# Side-chain preferences at a nanobody–sulfurtransferase interface

The starting design is a 119-residue nanobody that sits against a mostly helical surface of its target, a sulfurtransferase. All structures and binding outcomes here are predicted, and none is measured. Numbering is sequential along each chain.

Target: MNSDLFDKEGFLTNIENWTPELAEDIATQESITLTAEHWALIELARDYYQTFDISPEMRPLVKQVKLKLGDKKGKSLYLLTLFPGSPAKLISKIAGLPKPPNCI

Starting design: EVKLVESGGGLVQPGGSLRLSCAASGFTFRIHAMGWYRQTPGKQRDLVADISFYGATNYGDSVKGRFTISRDNTKNTVYLQMNSLKPEDTAVYYCARKRSMFRPDYDYWGQGTQVTVSS

Here is the predicted structure of the unmutated complex.
Amino acid sequence: MNSDLFDKEGFLTNIENWTPELAEDIATQESITLTAEHWALIELARDYYQTFDISPEMRPLVKQVKLKLGDKKGKSLYLLTLFPGSPAKLISKIAGLPKPPNCI
Amino acid sequence: EVKLVESGGGLVQPGGSLRLSCAASGFTFRIHAMGWYRQTPGKQRDLVADISFYGATNYGDSVKGRFTISRDNTKNTVYLQMNSLKPEDTAVYYCARKRSMFRPDYDYWGQGTQVTVSS
């Protein structure tokens, strides 16, 4: 990947440079193979950002998943299964969004 | 400037097929959801089908199984294959750009193409 596109933590510095191909590259570096379920969460996070001008933290993210994708998927465990460790951070990184507030 | 140009409409007999095309320009096509809508006179536009940038699709109940939406990101084009056409499918068909598959609203439209299904 082009190191000039990313900050030191691996986040895209200009969100206008994001492409689905770049998302797959980022996910591969995080040892994640993107499935349709991953892509739905990536699109949801990008939609959230376009609406609120901020990357979703974990709690708002779970709430949005519940509202848009249903109660079964609107759970922290579902997000952790798809994006192990820090789902809100990983989803924003792969979605080409800024690091969520209050995220380590 | 965002431009969406529909083509492929026309007159067809019941049971026939048509393929609509929508050429898009003026935006980064491959990261936007796209949709086909239709409108009969005096009524609101109804969703026919939409497609995410990664290829997930959704269909209106009345067209499911008969219509297929697809996209070609190299040609910046969205398609609607319409099979087994019925008189009820008669409408002006519009291509639209959506913010995402998770929102009901769209922010840009084409000028529309007339589809008429008549014996």
């Amino acid at each position: 990947m082009n190191s000039d596109l990313f900050d030191k933590e691996g986040f895209l510095t200009n969100i206008e440079n994001w492409t689905p191909e770049l998302a797959e590259d980022i996910a591969t570096q995080e040892s994640i193979t993107l499935t349709a379920e991953h892509w739905a969460l990536i699109e949801l996070a990008r939609d959230y950002y376009q609406t609120f001008d901020i990357s979703p933290e974990m709690r708002p993210l779970v709430k949005q998943v519940k509202l848009k994708l249903g109660d079964k998927k609107g759970k922290s465990l579902y997000l952790l299964t798809l994006f192990p460790g820090s789902p809100a951070k990983l989803i924003s990184k792969i979605a080409g969004l800024p690091k969520p507030p209050n995220c380590i | 400037e965002v431009k969406l140009v529909e083509s492929g409409g026309g007159l067809v007999q019941p049971g026939g097929s048509l393929r609509l095309s929508c050429a898009a320009s003026g935006f980064t096509f491959r990261i936007h959801a796209m949709g086909w809508y239709r409108q009969t006179p005096g009524k609101q536009r109804d969703l026919v089908a939409d497609i995410s940038f990664y290829g997930a699709t959704n269909y209106g109940d009345s067209v499911k199984g008969r219509f297929t939406i697809s996209r070609d990101n190299t040609k910046n084009t969205v398609y609607l294959q319409m099979n087994s056409l019925k008189p009820e499918d008669t409408a002006v068909y519009y291509c639209a750009r959506k913010r995402s598959m998770f929102r009901p609203d769209y922010d840009y439209w084409g000028q529309g193409t007339q589809v008429t299904v008549s014996s």

In the binder's CDR1, Arg30 pairs with target Glu21 and Ile31 rests on target Trp18. CDR2 lays Phe53 and Tyr54 against target Trp39 and Glu43. CDR3 residues 99 to 103 follow the target from Ala40 to Thr51, with Phe102 also reaching target Lys68 and Leu69. Each round mutates the reference, the best design so far.

## Charged contacts in CDR1 and CDR3

In round 1, the R30S/R103V variant is predicted to engage the target more strongly than the starting design. It loses salt bridges to target Glu21 and Asp47, and both new side chains only graze the target. However, binder Arg99 now pairs with Asp47, suggesting that Arg103 competes for this carboxylate. Neither mutation can be credited alone, and both enter the reference.

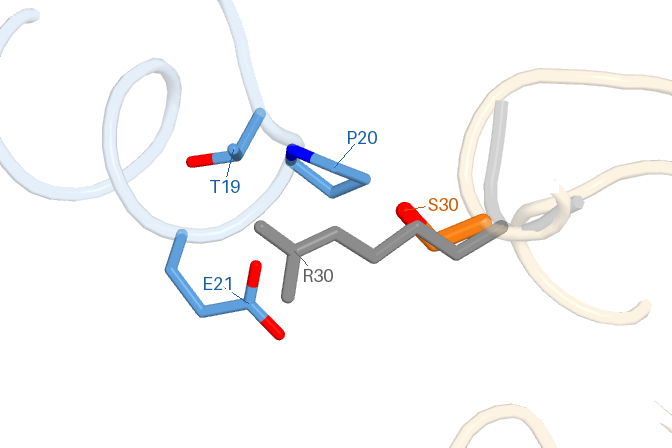
R30S beside target Thr19, Pro20 and Glu21, with the old side chain gray, the new one orange and target residues blue. These views use one predicted model apiece and draw its polar contacts as dashes; some don't hold up in repeat predictions, and the text doesn't count them.

In round 2, S52T/R99Y is predicted to be strongly affinity-lowering. In the reference, Ser52 merely brushes target Glu43, whereas Arg99 forms a salt bridge with target Asp47, lies against Gln50 and hydrogen-bonds to Thr51. The variant has no reliable binding mode, plausibly because that network is lost, although Thr52 may contribute.

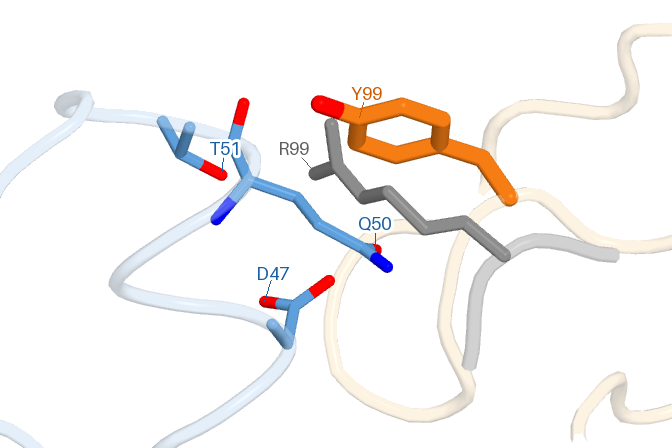
R99Y, overlaid on the earlier pose, with target Asp47, Gln50 and Thr51.

Swapping in R99V in round 3 is expected to leave a far weaker binder. Valine has neither the charge to pair with target Asp47 nor a side-chain donor for Thr51, and no dependable complex emerges. Replacing Arg99 alone is thus enough for a large predicted loss.

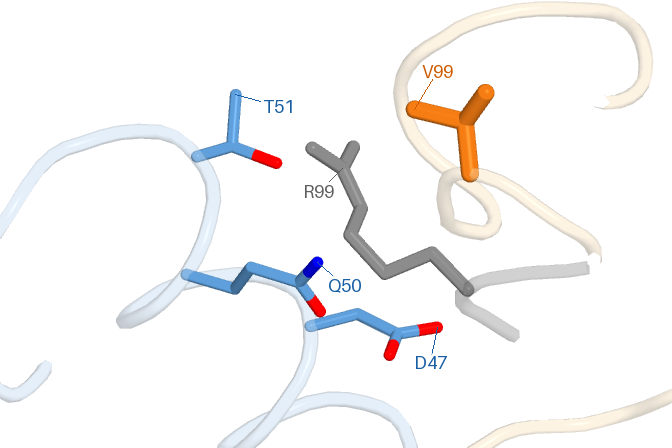
R99V with target Asp47, Gln50 and Thr51.

In round 4, H32Y stabilizes the modelled complex and joins the reference. Neither histidine nor tyrosine makes a persistent target contact here, so the contacts do not explain the gain. An effect on the shape of the binder's loops is possible.

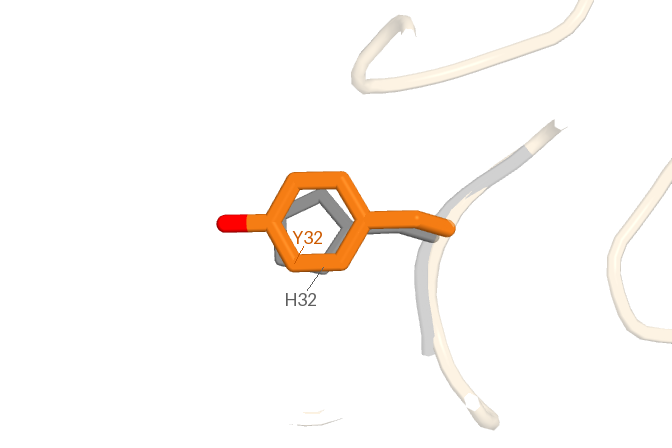
H32Y, with no target residue close enough to be drawn.

With R99K in round 5, predicted binding weakens sharply. Lysine keeps the positive charge but loses the bonds to target Asp47 and Thr51 and only skims Gln50. The site appears to need arginine's longer reach and flat guanidinium group, which can donate hydrogen bonds to several partners at once.

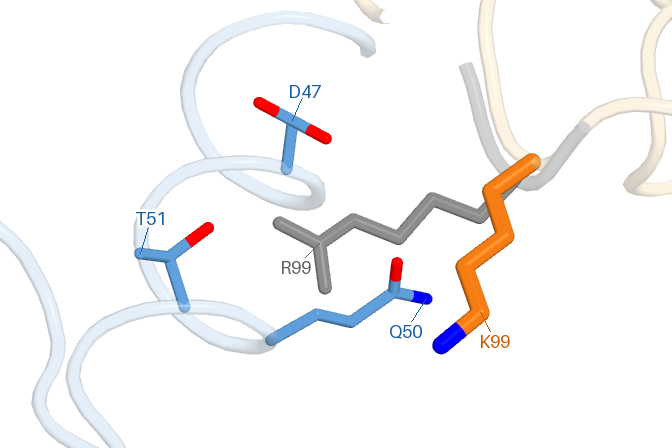
R99K with target Asp47, Gln50 and Thr51.

## The surface around target Glu43

In round 6, the F53V variant is predicted to engage the target far less strongly than the reference. The Phe53 ring spans target Trp18, Pro20, Trp39 and Glu43, whereas valine keeps only a marginal contact with Glu43 and the binder sits differently. A short, branched side chain probably cannot cover this largely nonpolar patch.

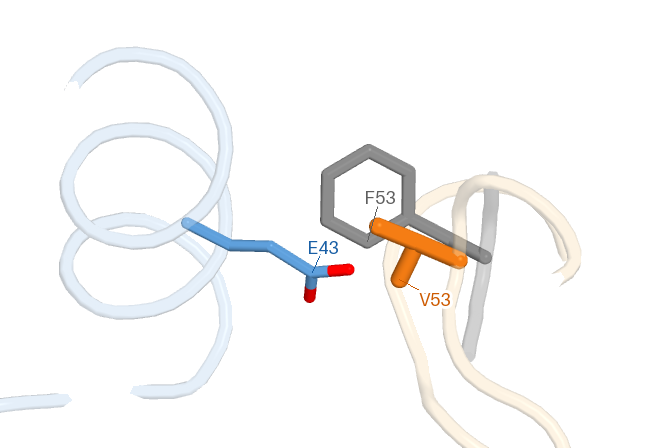
F53V near target Glu43, with the old binder overlaid on the new pose.

In round 7, F53M/R99P is computed to be severely affinity-lowering. It removes both the ring against the target's tryptophans and the salt bridge to Asp47, and the binder cannot be placed with confidence. The effect of methionine cannot be separated from that of proline.

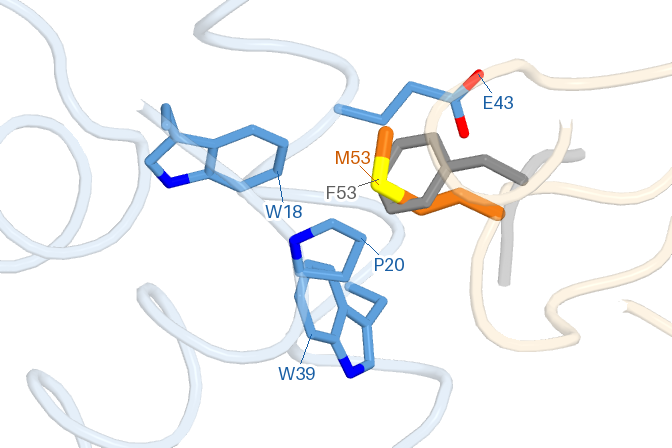
F53M with target Trp18, Pro20, Trp39 and Glu43.

Introducing M101R in round 8 is expected to give a weaker binder. Met101 lies against target Glu43 and also makes a backbone hydrogen bond to it. Arginine keeps that bond and trades the packing for a salt bridge. The new charge pair may not repay the lost packing and the cost of shedding water.

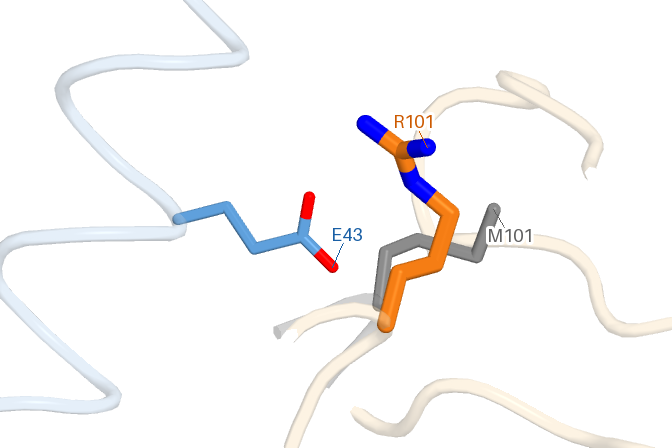
M101R with target Glu43.

In round 9, F102Y is predicted to stabilize the complex and is carried forward. Tyrosine preserves the ring's contacts with target Glu43, Leu44, Lys68 and Leu69, along with the backbone hydrogen bond to Lys68. It adds a hydrogen bond to the backbone of target Ala40. The gain likely comes from the hydroxyl finding a partner without disturbing the existing fit.

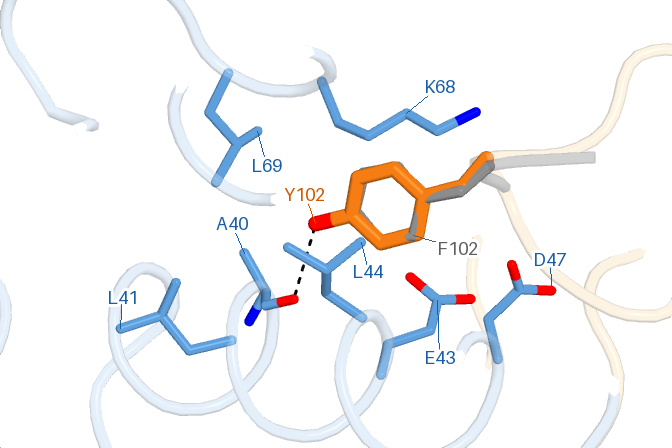
F102Y among target residues including Ala40, Glu43, Leu44, Lys68 and Leu69.

With S100P in round 10, modelled binding falls steeply. Ser100 nestles against target Glu43 and Asp47 and hydrogen-bonds to the latter, while the variant has no trustworthy placement. Proline removes the hydroxyl and backbone NH and restricts the loop's geometry, any of which could unsettle CDR3.

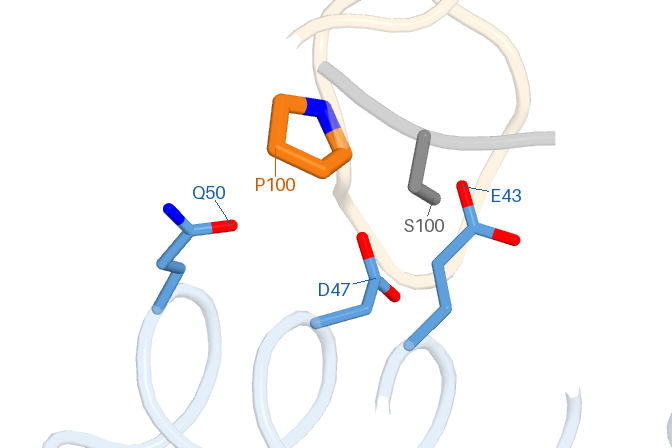
S100P, overlaid on the earlier pose, with target Glu43, Asp47 and Gln50.

## Target Trp18, Trp39 and their surroundings

In round 11, the I31A/Y106P variant is predicted to bind much less strongly than the reference. Alanine shortens the side chain resting on target Trp18. Binder Tyr106 has no lasting target contact, but proline there could distort CDR3. No reliable complex is obtained, and either mutation may be responsible.

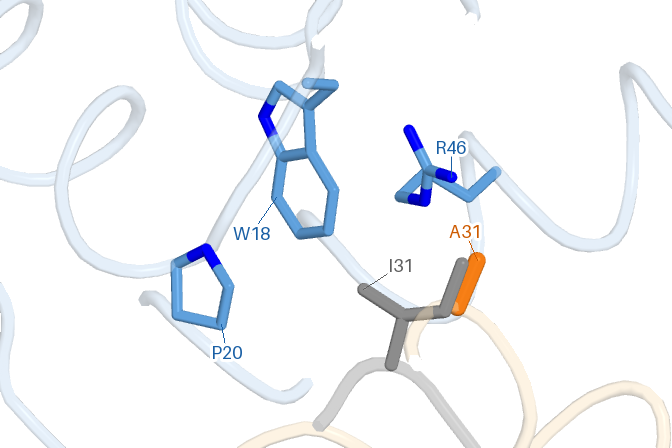
I31A with target Trp18, Pro20 and Arg46.

In round 12, Y54M is predicted to be affinity-lowering. Tyr54 covers target Trp39, Ala40 and Glu43, whereas methionine meets Glu43, Leu44, Asp47 and Lys68 in an altered pose. The flat ring may hold CDR2 in register better than a flexible chain does.

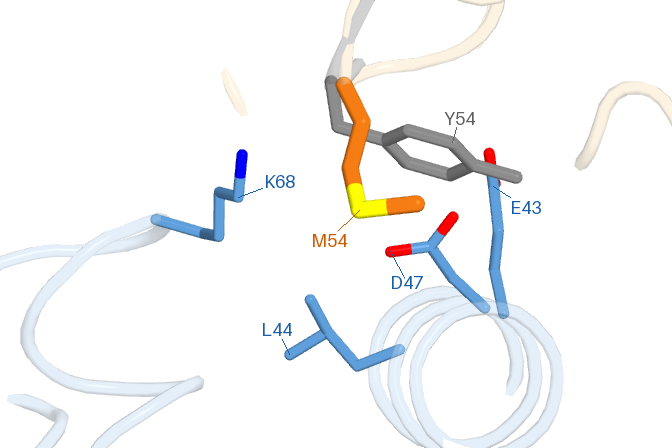
Y54M with target Glu43, Leu44, Asp47 and Lys68, the old binder overlaid on the new pose.

Swapping in M101N in round 13 is expected to weaken the binder greatly. Met101 rests along target Glu43, but the variant finds no convincing pose. Asparagine is probably too short and polar to reproduce that packing.

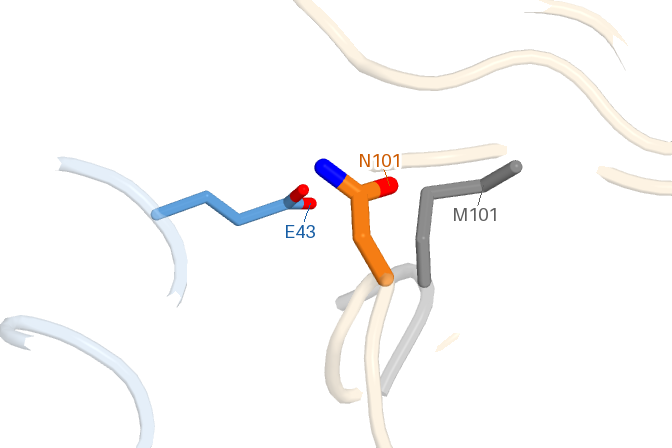
M101N, overlaid on the earlier pose, with target Glu43.

In round 14, S52H strongly destabilizes the modelled complex. Ser52 scarcely contacts target Glu43, yet histidine leaves the binder's position uncertain. Little direct contact is at stake, so the likelier cause is a lack of room for a ring next to binder Phe53 and Tyr54.

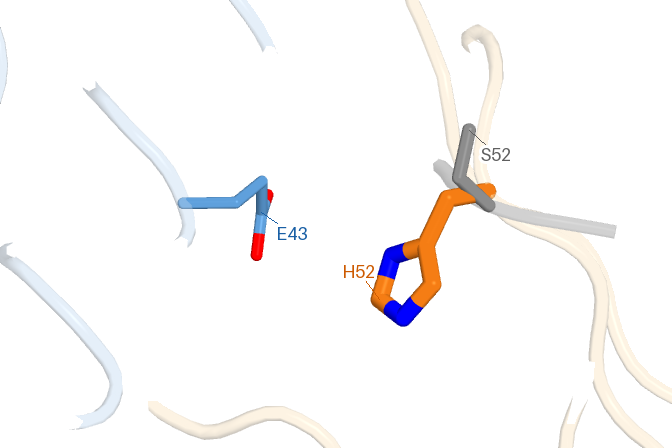
S52H with target Glu43.

## The helical face from target Trp39 to Thr51

With S52Y/R99L in round 15, predicted binding weakens drastically. Leucine cannot replace Arg99's salt bridge to target Asp47 or its hydrogen bonds, which in this reference reach both Gln50 and Thr51. Tyrosine adds bulk near target Glu43. No clear binding mode remains, and earlier single mutations implicate both positions.

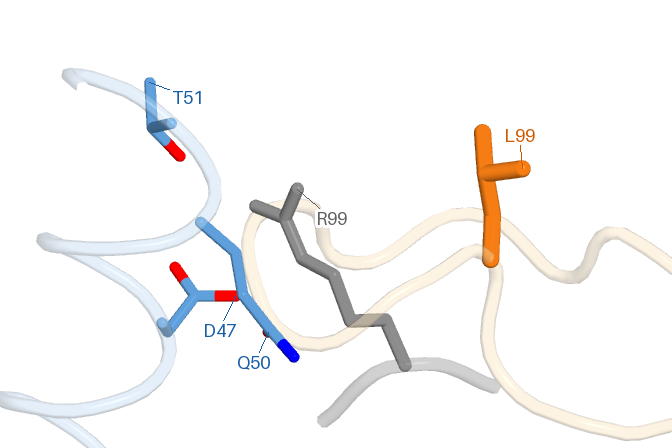
R99L, overlaid on the earlier pose, with target Asp47, Gln50 and Thr51.

In round 16, the S30W/Y54Q variant is computed to engage the target far more weakly than the reference. Tryptophan puts a large ring where serine just reaches target Pro20, and glutamine removes the aromatic surface against Trp39, Ala40 and Glu43. The pose is unreliable, which could reflect crowding, lost packing or both.

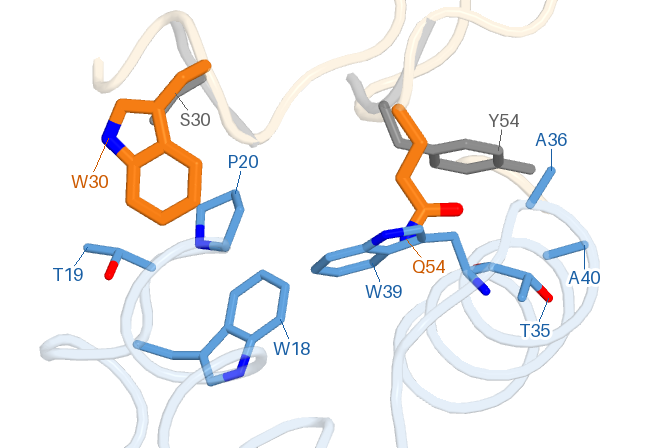
S30W/Y54Q, overlaid on the earlier pose, with target residues including Trp18, Pro20, Trp39 and Ala40.

In round 17, R99N is predicted to be sharply affinity-lowering. Asparagine can form hydrogen bonds, but it is neutral and probably too short to link target Asp47, Gln50 and Thr51 as arginine does. No well-defined complex results.

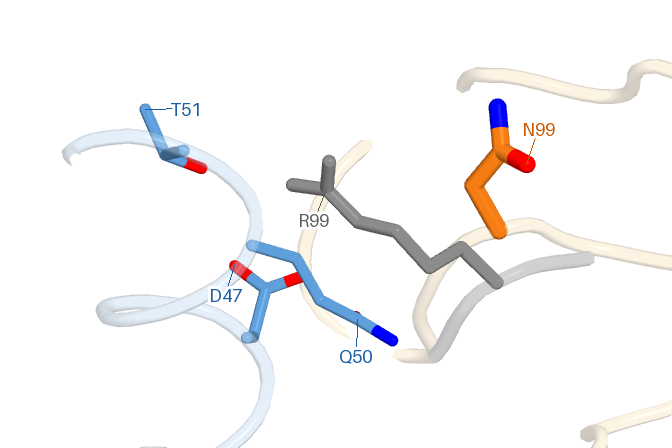
R99N, overlaid on the earlier pose, with target Asp47, Gln50 and Thr51.

Introducing M101F in round 18 is expected to leave a much weaker binder. A rigid ring replaces the flexible chain lying on target Glu43, and the variant cannot be positioned reliably. Hydrophobicity alone seems insufficient, and the milder loss with arginine suggests that a long, pliable shape matters.

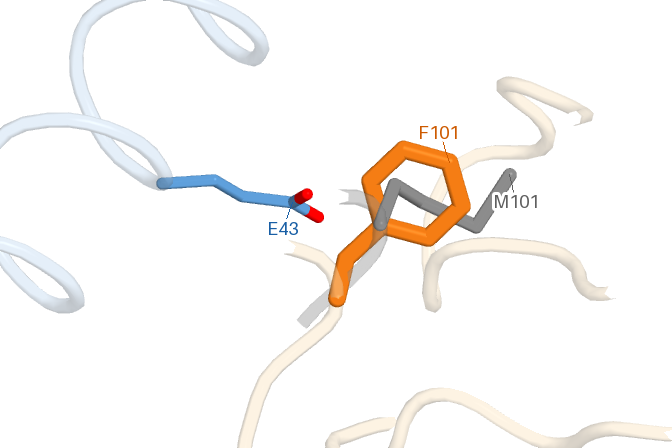
M101F with target Glu43.

## The whole interface

The best design in the series is the round 9 variant, R30S/H32Y/F102Y/R103V, which is predicted to bind far better than the starting design.

Final design: EVKLVESGGGLVQPGGSLRLSCAASGFTFSIYAMGWYRQTPGKQRDLVADISFYGATNYGDSVKGRFTISRDNTKNTVYLQMNSLKPEDTAVYYCARKRSMYVPDYDYWGQGTQVTVSS

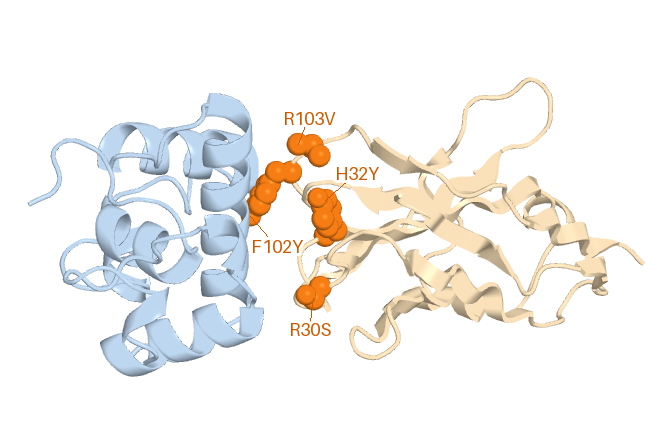
The final complex, with the target pale blue, the binder pale orange and side chains that differ from the start as orange spheres.

The predictions favor a binder that combines aromatic packing with a precise polar anchor. The anchor is Arg99, facing target Asp47, Gln50 and Thr51, and even lysine does not substitute for it. Beside it, the favored residues are a small hydrogen-bonding Ser100, a flexible, nonpolar Met101 over target Glu43, and Tyr102, which both packs and bonds to the target backbone. In CDR2, Phe53 and Tyr54 supply rings for the surface around target Trp39, while CDR1's Ile31 adds a contact with target Trp18.

The predictions also favor Tyr32, for reasons the contacts leave open, and the Ser30/Val103 pair over two arginines. They disfavor bulk at binder position 52, proline at 100 and loss of either CDR2 ring. Although the target site carries several acidic residues, extra salt bridges do not in themselves improve predicted binding.